An arginine on a loop of the target, molybdopterin oxidoreductase from Tissierellia, marks one end of the binding site, where it meets a tyrosine, an isoleucine and an aspartate of the starting design. From there the site runs along several strands and a neighbouring helix. The binder, an 85-residue minibinder, covers it mainly with its first and third helices.

Target sequence: MGRLEKICILCPIGCNLIIEKDPTSKEGYKVSGNRCNRGFQYAIKEMTNPTRVLTSTVRIKGFSNSMLPVRTDVGIPKNKMLQIMDEIRYLEIETPINAGDIIAKNICNTNANLIATKSIG

Starting design: SAKREFLIILEIIRVLNVAIYVKTKEEAEKIVKDVVSIVKENLSKDAREVFIEVVSELIENLKNDPQDKIAVDMLRNLIERVKKL

Folding the sequences together gives this model.
């Protein structure tokens, strides 16, 4: 029930963190397996910024105004943002495109689609 | 070139997607100054308009979470300064 395991990457020890919801704690979570306060804070940060919609742009093939604003249709994990940005770097779309059109389905296996936020005829 | 401008915008957006975790107004102002300088030196007016649209969408995705207040203020300041270039 809301139990999450993570490896702390802040030092070579690599503590196995167990994170559970705890409404009685100030942070809202109980963290175990950490050996230092840095591991605790790392776990809390991962839980308080869980997913976010990624906003970016993609290249439009063949036009002088060559970029289209895009976003993911649902939130993606923070640790996937850079991987998705690397994929976006190589995408090109052709016009016409309508706002809401899917540009890339299930990008980086996140179950998120990259969609246009603007129409360009 | 338009491809070069696209890559510059992507690198700025990469920085901004990380910068939404800033905790102080001083850090936010430094980021705004650095980004405005890059935009001024490298982006045409047409590319600046696209950049503004992308940042506006980022604001829309953040504005309803009180934890993101500093980031939203930073991004709004960024848009205002880019518009004045």
């Amino acid at each position: 029930m809301g139990r999450l395991e993570k490896i702390c990457i802040l030092c070579p020890i690599g503590c196995n963190l167990i994170i559970e919801k705890d409404p009685t704690s100030k942070e809202g979570y109980k963290v175990s397996g950490n050996r230092c306060n840095r591991g605790f804070q790392y776990a809390i940060k991962e839980m308080t910024n869980p997913t976010r919609v990624l906003t970016s742009t993609v290249r439009i093939k063949g036009f002088s105004n060559s970029m289209l604003p895009v976003r993911t249709d649902v939130g993606i994990p923070k640790n996937k943002m850079l991987q998705i940005m690397d994929e976006i770097r190589y995408l090109e779309i052709e016009t016409p495109i309508n706002a809401g059109d899917i540009i890339a389905k299930n990008i980086c296996n996140t179950n998120a689609n990259l969609i246009a936020t603007k129409s360009i005829g | 070139s338009a491809k070069r401008e696209f890559l510059i915008i992507l690198e700025i957006i990469r920085v901004l997607n990380v910068a939404i975790y800033v905790k102080t107004k001083e850090e936010a102002e430094k980021i705004v100054k650095d980004v405005v300088s890059i935009v001024k030196e490298n982006l045409s007016k047409d590319a600046r308009e696209v950049f503004i649209e992308v940042v506006s969408e980022l604001i829309e995705n953040l504005k309803n979470d009180p934890q993101d207040k500093i980031a939203v203020d930073m991004l709004r300041n960024l848009i205002e300064r880019v518009k004045k270039l």

That arginine is the target's R52. Each trial mutates the binder, beginning from the best design so far. All structures and binding effects described here come from computation, with no measurement behind them.

## Trial 1: Y21D

Y21D scores above the starting design and is carried forward. On binder helix 1, the tyrosine lies against the target's R52 and K78 and hydrogen bonds to R52. The aspartate forms salt bridges with both. A negative charge appears to suit this basic pair better than an aromatic ring does, even though binder E57 loses its packing against target R71.

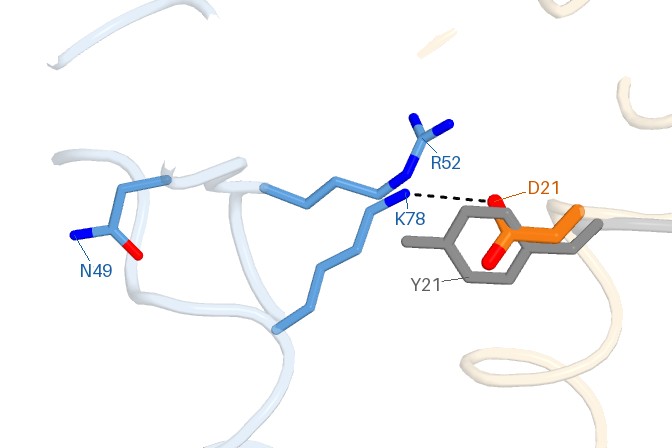
Y21D beside target N49, R52 and K78, with the old side chain in gray, the new one in orange and target residues in blue. Dashes in these pictures mark polar contacts in a single prediction; some don't hold up in repeat predictions, and the text doesn't count them.

## Trial 2: I13M

Predicted affinity is higher with I13M, which is kept. The isoleucine, in the middle of helix 1, rests on the target's S56 and M85, whereas the methionine only grazes T55, S56 and M85. An unbranched, flexible side chain may settle here more easily, but the contacts do not explain the gain.

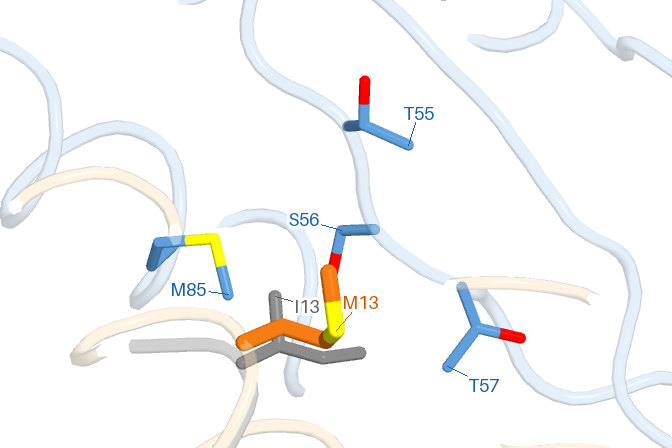
I13M with target T55, S56, T57 and M85.

## Trial 3: L7F

L7F is predicted to be neutral, so the leucine stays. Either side chain at this helix 1 position leans on the target's R89. The larger ring finds no new partner, which may be why it adds nothing.

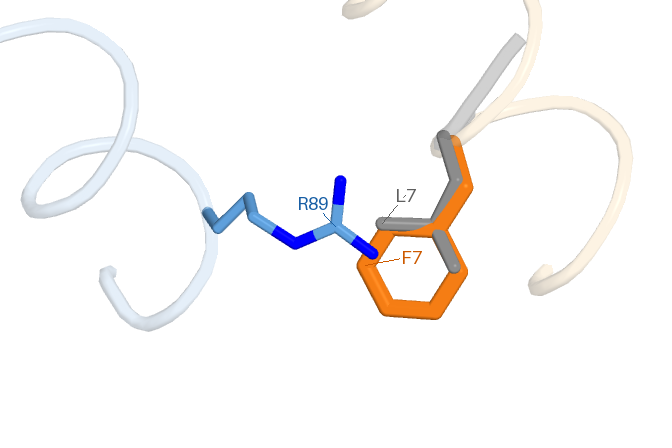
L7F next to target R89.

## Trial 4: E53R

E53R scores below the best design so far and is dropped. The glutamate on helix 3 touches the target's P69 and K118 and forms a salt bridge with the lysine. Arginine gives up those contacts and puts a positive charge near K118. Turning attraction into repulsion is the likely cost.

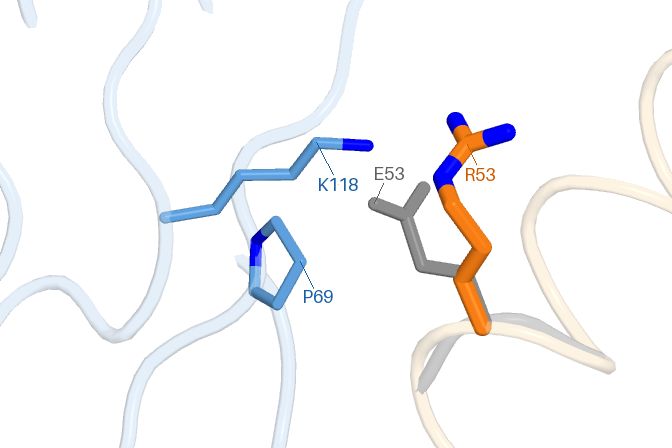
E53R near target P69 and K118.

## Trial 5: E57T

With E57T, predicted affinity is about unchanged, and the mutation is not adopted. Glutamate and threonine both reach from helix 3 to the target's T55 and T117. The glutamate's starting salt bridge to target R71 is already absent by this stage, so removing the charge probably sacrifices little. Elsewhere, binder R14 loses contact with target M85.

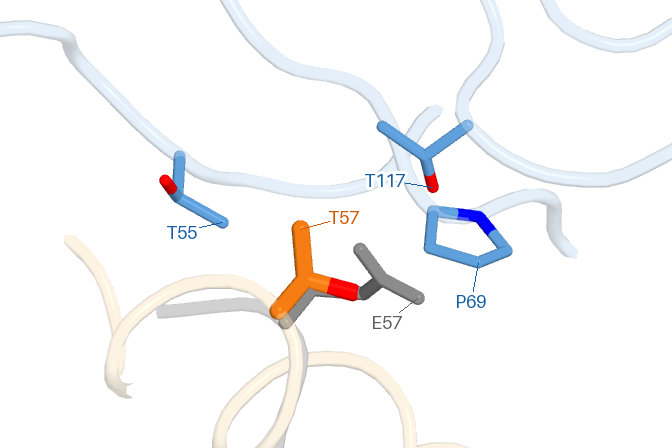
E57T among target T55, P69 and T117.

## Trial 6: N17W

N17W is predicted to be deleterious, and the asparagine is retained. From helix 1, it touches the target's L54 and hydrogen bonds to the backbone of T55. Tryptophan spreads over target R52, V53, L54 and M81 but lacks that bond.

Its neighbours change too. Binder D21 loses its salt bridge to target R52, and target T55 loses its contact with binder L58 and its hydrogen bond with binder N61, which now touches target V53. The bulky ring seems to disrupt polar interactions worth more than the surface it covers.

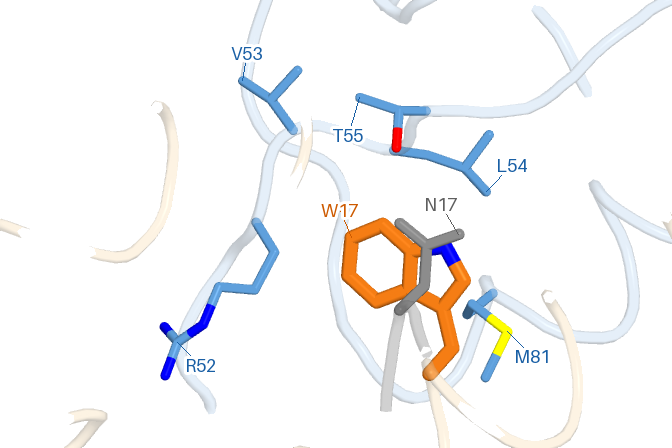
N17W with target R52, V53, L54, T55 and M81.

## Trial 7: F6W/E57S

Predicted affinity is lower for F6W/E57S, so neither mutation is kept. F6, on helix 1, sits among the target's T57, V58, R59, M67 and R89. Tryptophan keeps these partners, now meeting T57 through a hydrogen bond, and binder V54 also reaches that threonine. On helix 3, the short serine only brushes target T55 and T117, where the glutamate makes firmer contact. The cost could come from the larger ring, the thinner contact at binder position 57, or both.

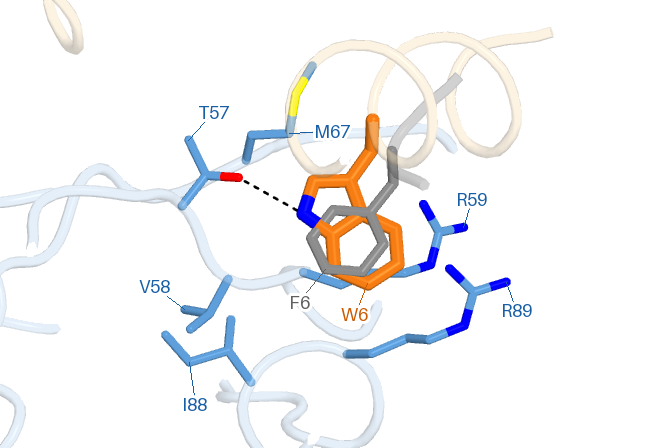
F6W among target T57, V58, R59, M67 and R89.

## Trial 8: V50H/E57F

V50H/E57F scores far above the best design so far, and both helix 3 mutations are carried forward. The valine reaches only the target's M67, while the histidine lies against T57, M67, L68 and P69 and hydrogen bonds to T57. At binder position 57, phenylalanine keeps the contact with target T117 and trades T55 for P69. The pose shifts, and binder I9 gains contact with target T57.

Histidine offers a flat ring with a polar edge, and aromatic rings commonly stack well on proline. Both could help here, but this trial does not separate their contributions.

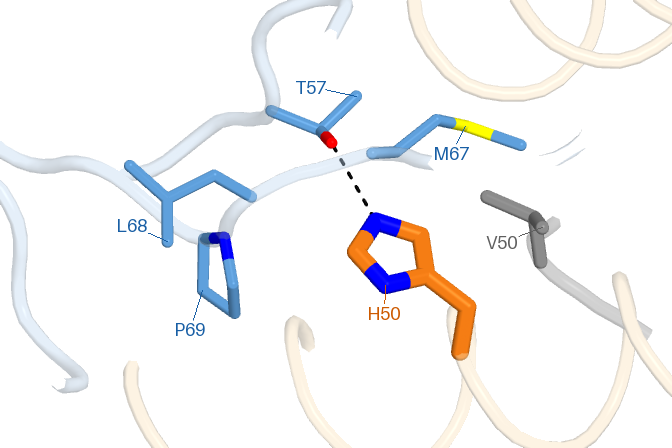
V50H with target T57, M67, L68 and P69.

## Trial 9: F6L/L58Y

F6L/L58Y is predicted to be strongly deleterious and is set aside. Leucine at binder position 6 holds on to the target's R59 and M67 but loses T57, V58 and R89. On helix 3, tyrosine touches target T55 just as L58 does. Binder I9 loses target T57, while new contacts appear from binder L10 to that threonine and from binder V18 to target L82, along with a salt bridge from binder R14 to target D86. An underfilled space at position 6 is a plausible cause, though a poor fit of the tyrosine cannot be excluded.

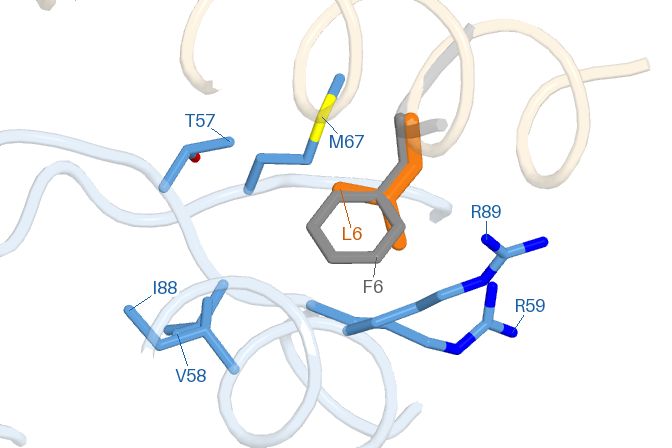
F6L among target T57, V58, R59, M67 and R89.

## Trial 10: D21A/D68N

D21A/D68N lowers predicted affinity, and both aspartates stay. Binder D21 forms salt bridges with the target's R52 and K78, and D68, on a binder loop, also pairs with R52. The alanine hardly reaches R52, and the asparagine has no stable contact with the target. The result suggests that negative charge matters at this end of the site, without showing which aspartate matters more.

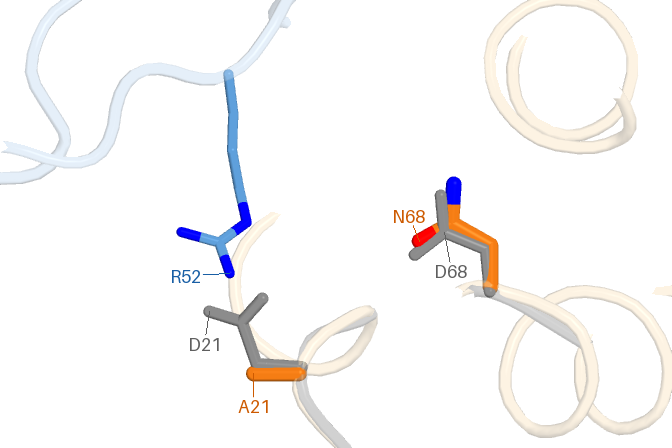
D21A/D68N near target R52, with the old binder laid onto the new pose.

## Trial 11: R14Q/E53D

R14Q/E53D scores about level with the best design so far, which remains as it is. On helix 1, the arginine lies along the target's L82 and M85, and glutamine keeps only L82. On helix 3, aspartate gives up the glutamate's packing against target P69 and K118 but preserves the salt bridge. Taken with E53R, this suggests that charge matters more than length at binder position 53, although the paired mutations could be offsetting each other.

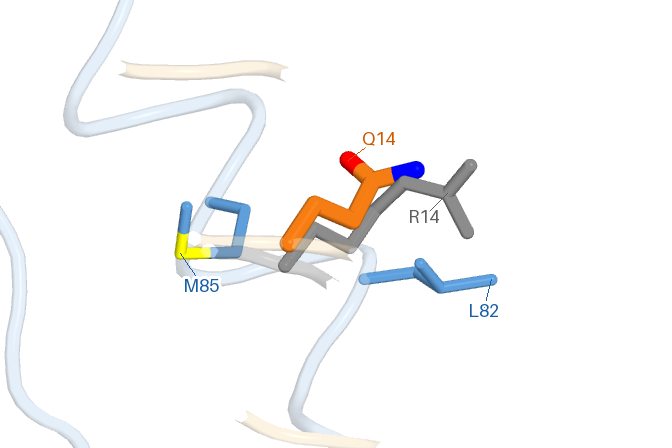
R14Q beside target L82 and M85.

## Trial 12: H50F/V54W

Predicted affinity is far lower with H50F/V54W, and the pair is discarded. Phenylalanine still covers the target's T57, M67 and P69, but loses L68 and cannot make the histidine's hydrogen bond to T57. One turn along helix 3, the valine touches target S56 and P69, whereas tryptophan lies on T55 and S56 and bonds to the S56 backbone.

Binder M13 gains contact with target T57, but binder F6, I9 and E53 lose target R89, T57 and P69, respectively. The missing histidine bond, crowding by the tryptophan, or both may be responsible.

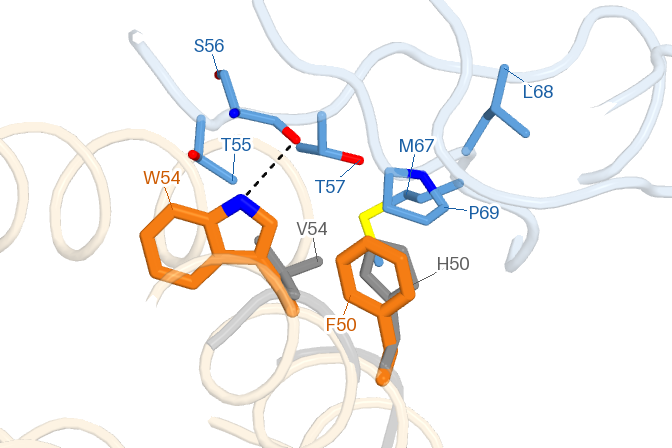
H50F/V54W with target T55, S56, T57, M67, L68 and P69.

## Trial 13: L10Q/M13Q

L10Q/M13Q scores far below the best design so far and is not kept. Before the change, these helix 1 residues face the middle of the site, with binder L10 against target M85 and R89, and binder M13 against target S56. Afterwards the binder cannot be placed reliably on the target, so there are no new contacts to interpret. Polar amides are probably costly to bury in this stretch, though neither mutation can be blamed alone.

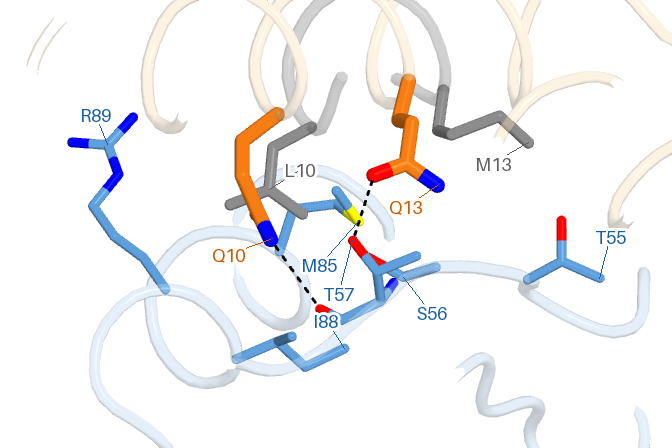
L10Q/M13Q with target T55, S56, T57, M85, I88 and R89.

## Trial 14: R14Y/N61M

R14Y/N61M is predicted to be beneficial, and both mutations are adopted. Tyrosine keeps the arginine's contacts with the target's L82 and M85 and adds M81, all nonpolar residues on the target helix. On binder helix 3, methionine exchanges the asparagine's hydrogen bond to target T55 for contacts with target V53 and R71. Broader nonpolar packing at either position, or at both, may account for the gain.

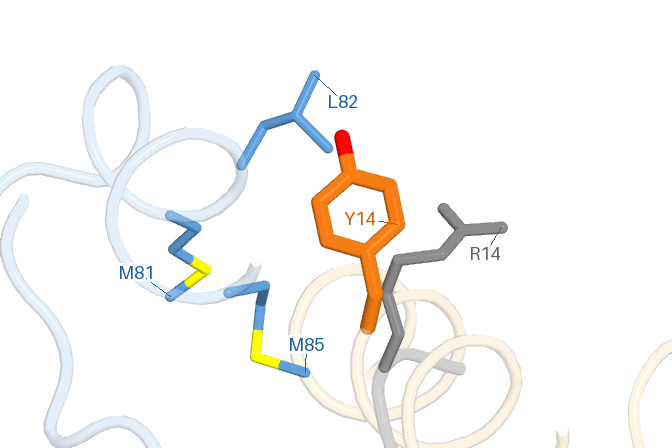
R14Y beside target M81, L82 and M85.

## Trial 15: L10G

With L10G, predicted affinity is far lower, so the leucine remains. It rests against the target's M85 and R89, while glycine makes only faint contact with M85. The effect reaches helix 3: binder H50 loses its hydrogen bond to target T57 and its packing against T57 and L68, although binder V54 gains contact with that threonine. Glycine probably leaves a cavity and may also destabilize helix 1. Together with trial 13, this points to a need for nonpolar bulk at position 10.

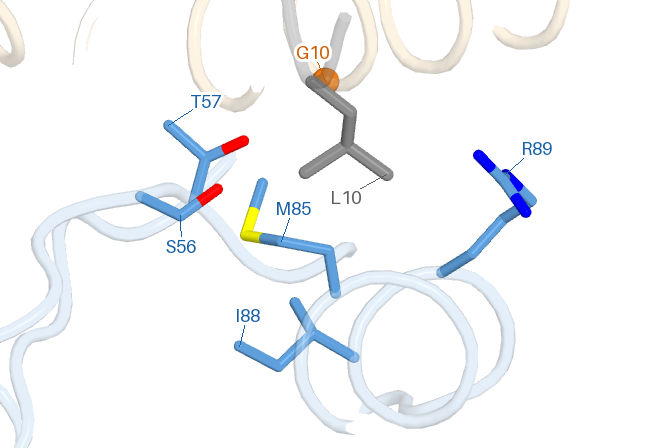
L10G among target S56, T57, M85, I88 and R89.

## Trial 16: N17I

N17I is predicted to be strongly deleterious and is rejected. Isoleucine keeps the asparagine's contacts with the target's L54 and M81 and adds M85, but its side chain cannot hydrogen bond to the T55 backbone. Binder D21 loses its salt bridge to target R52, and binder Y14 leaves target M81 while gaining hydrogen bonds to target D86. Tryptophan and isoleucine differ greatly in shape, yet both forfeit the same backbone bond and salt bridge, which suggests that the asparagine's polar amide is what counts.

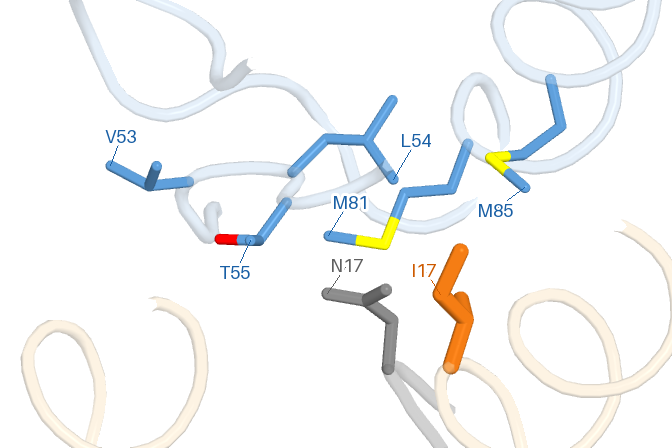
N17I with target V53, L54, T55, M81 and M85.

## The resulting design

The best design overall comes from trial 14. It carries I13M/R14Y/Y21D/V50H/E57F/N61M, scores far above the starting design and has a confidently predicted interface.

Final sequence: SAKREFLIILEIMYVLNVAIDVKTKEEAEKIVKDVVSIVKENLSKDAREHFIEVVSFLIEMLKNDPQDKIAVDMLRNLIERVKKL

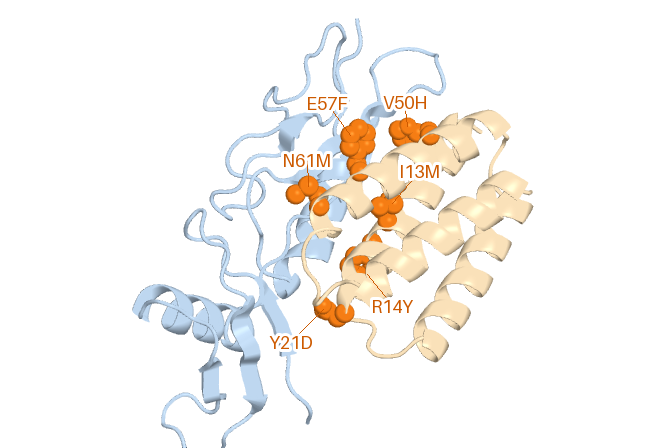
The whole final complex, with the target in pale blue, the binder in pale orange and the side chains that differ from the start as orange spheres.

## What this target wants from a binder

Along binder helix 1, the predictions favor nonpolar bulk: F6 among the target's T57, V58, R59, M67 and R89, L10 against target M85 and R89, and methionine over isoleucine at position 13. Further along, they favor polar side chains. Binder N17 bonds to the target's T55 backbone, and binder D21 meets target R52 and K78, with binder D68 also pairing with R52.

On helix 3, they favor an acidic residue at position 53, facing target K118. They also favor binder H50, bonded to target T57, together with binder F57 on target P69, and binder M61 together with helix 1's Y14, which covers target M81, L82 and M85. Each of these combinations is supported only as a pair.

The predictions argue against glycine at binder position 10, a hydrophobic replacement for N17 and a positive charge at 53. Paired mutations also warn against making 10 and 13 polar, neutralizing 21 and 68, resizing F6, or combining the loss of H50 with a bulky residue at 54. Extra contact alone is a poor guide here, since it can come at the cost of a well-placed hydrogen bond or salt bridge.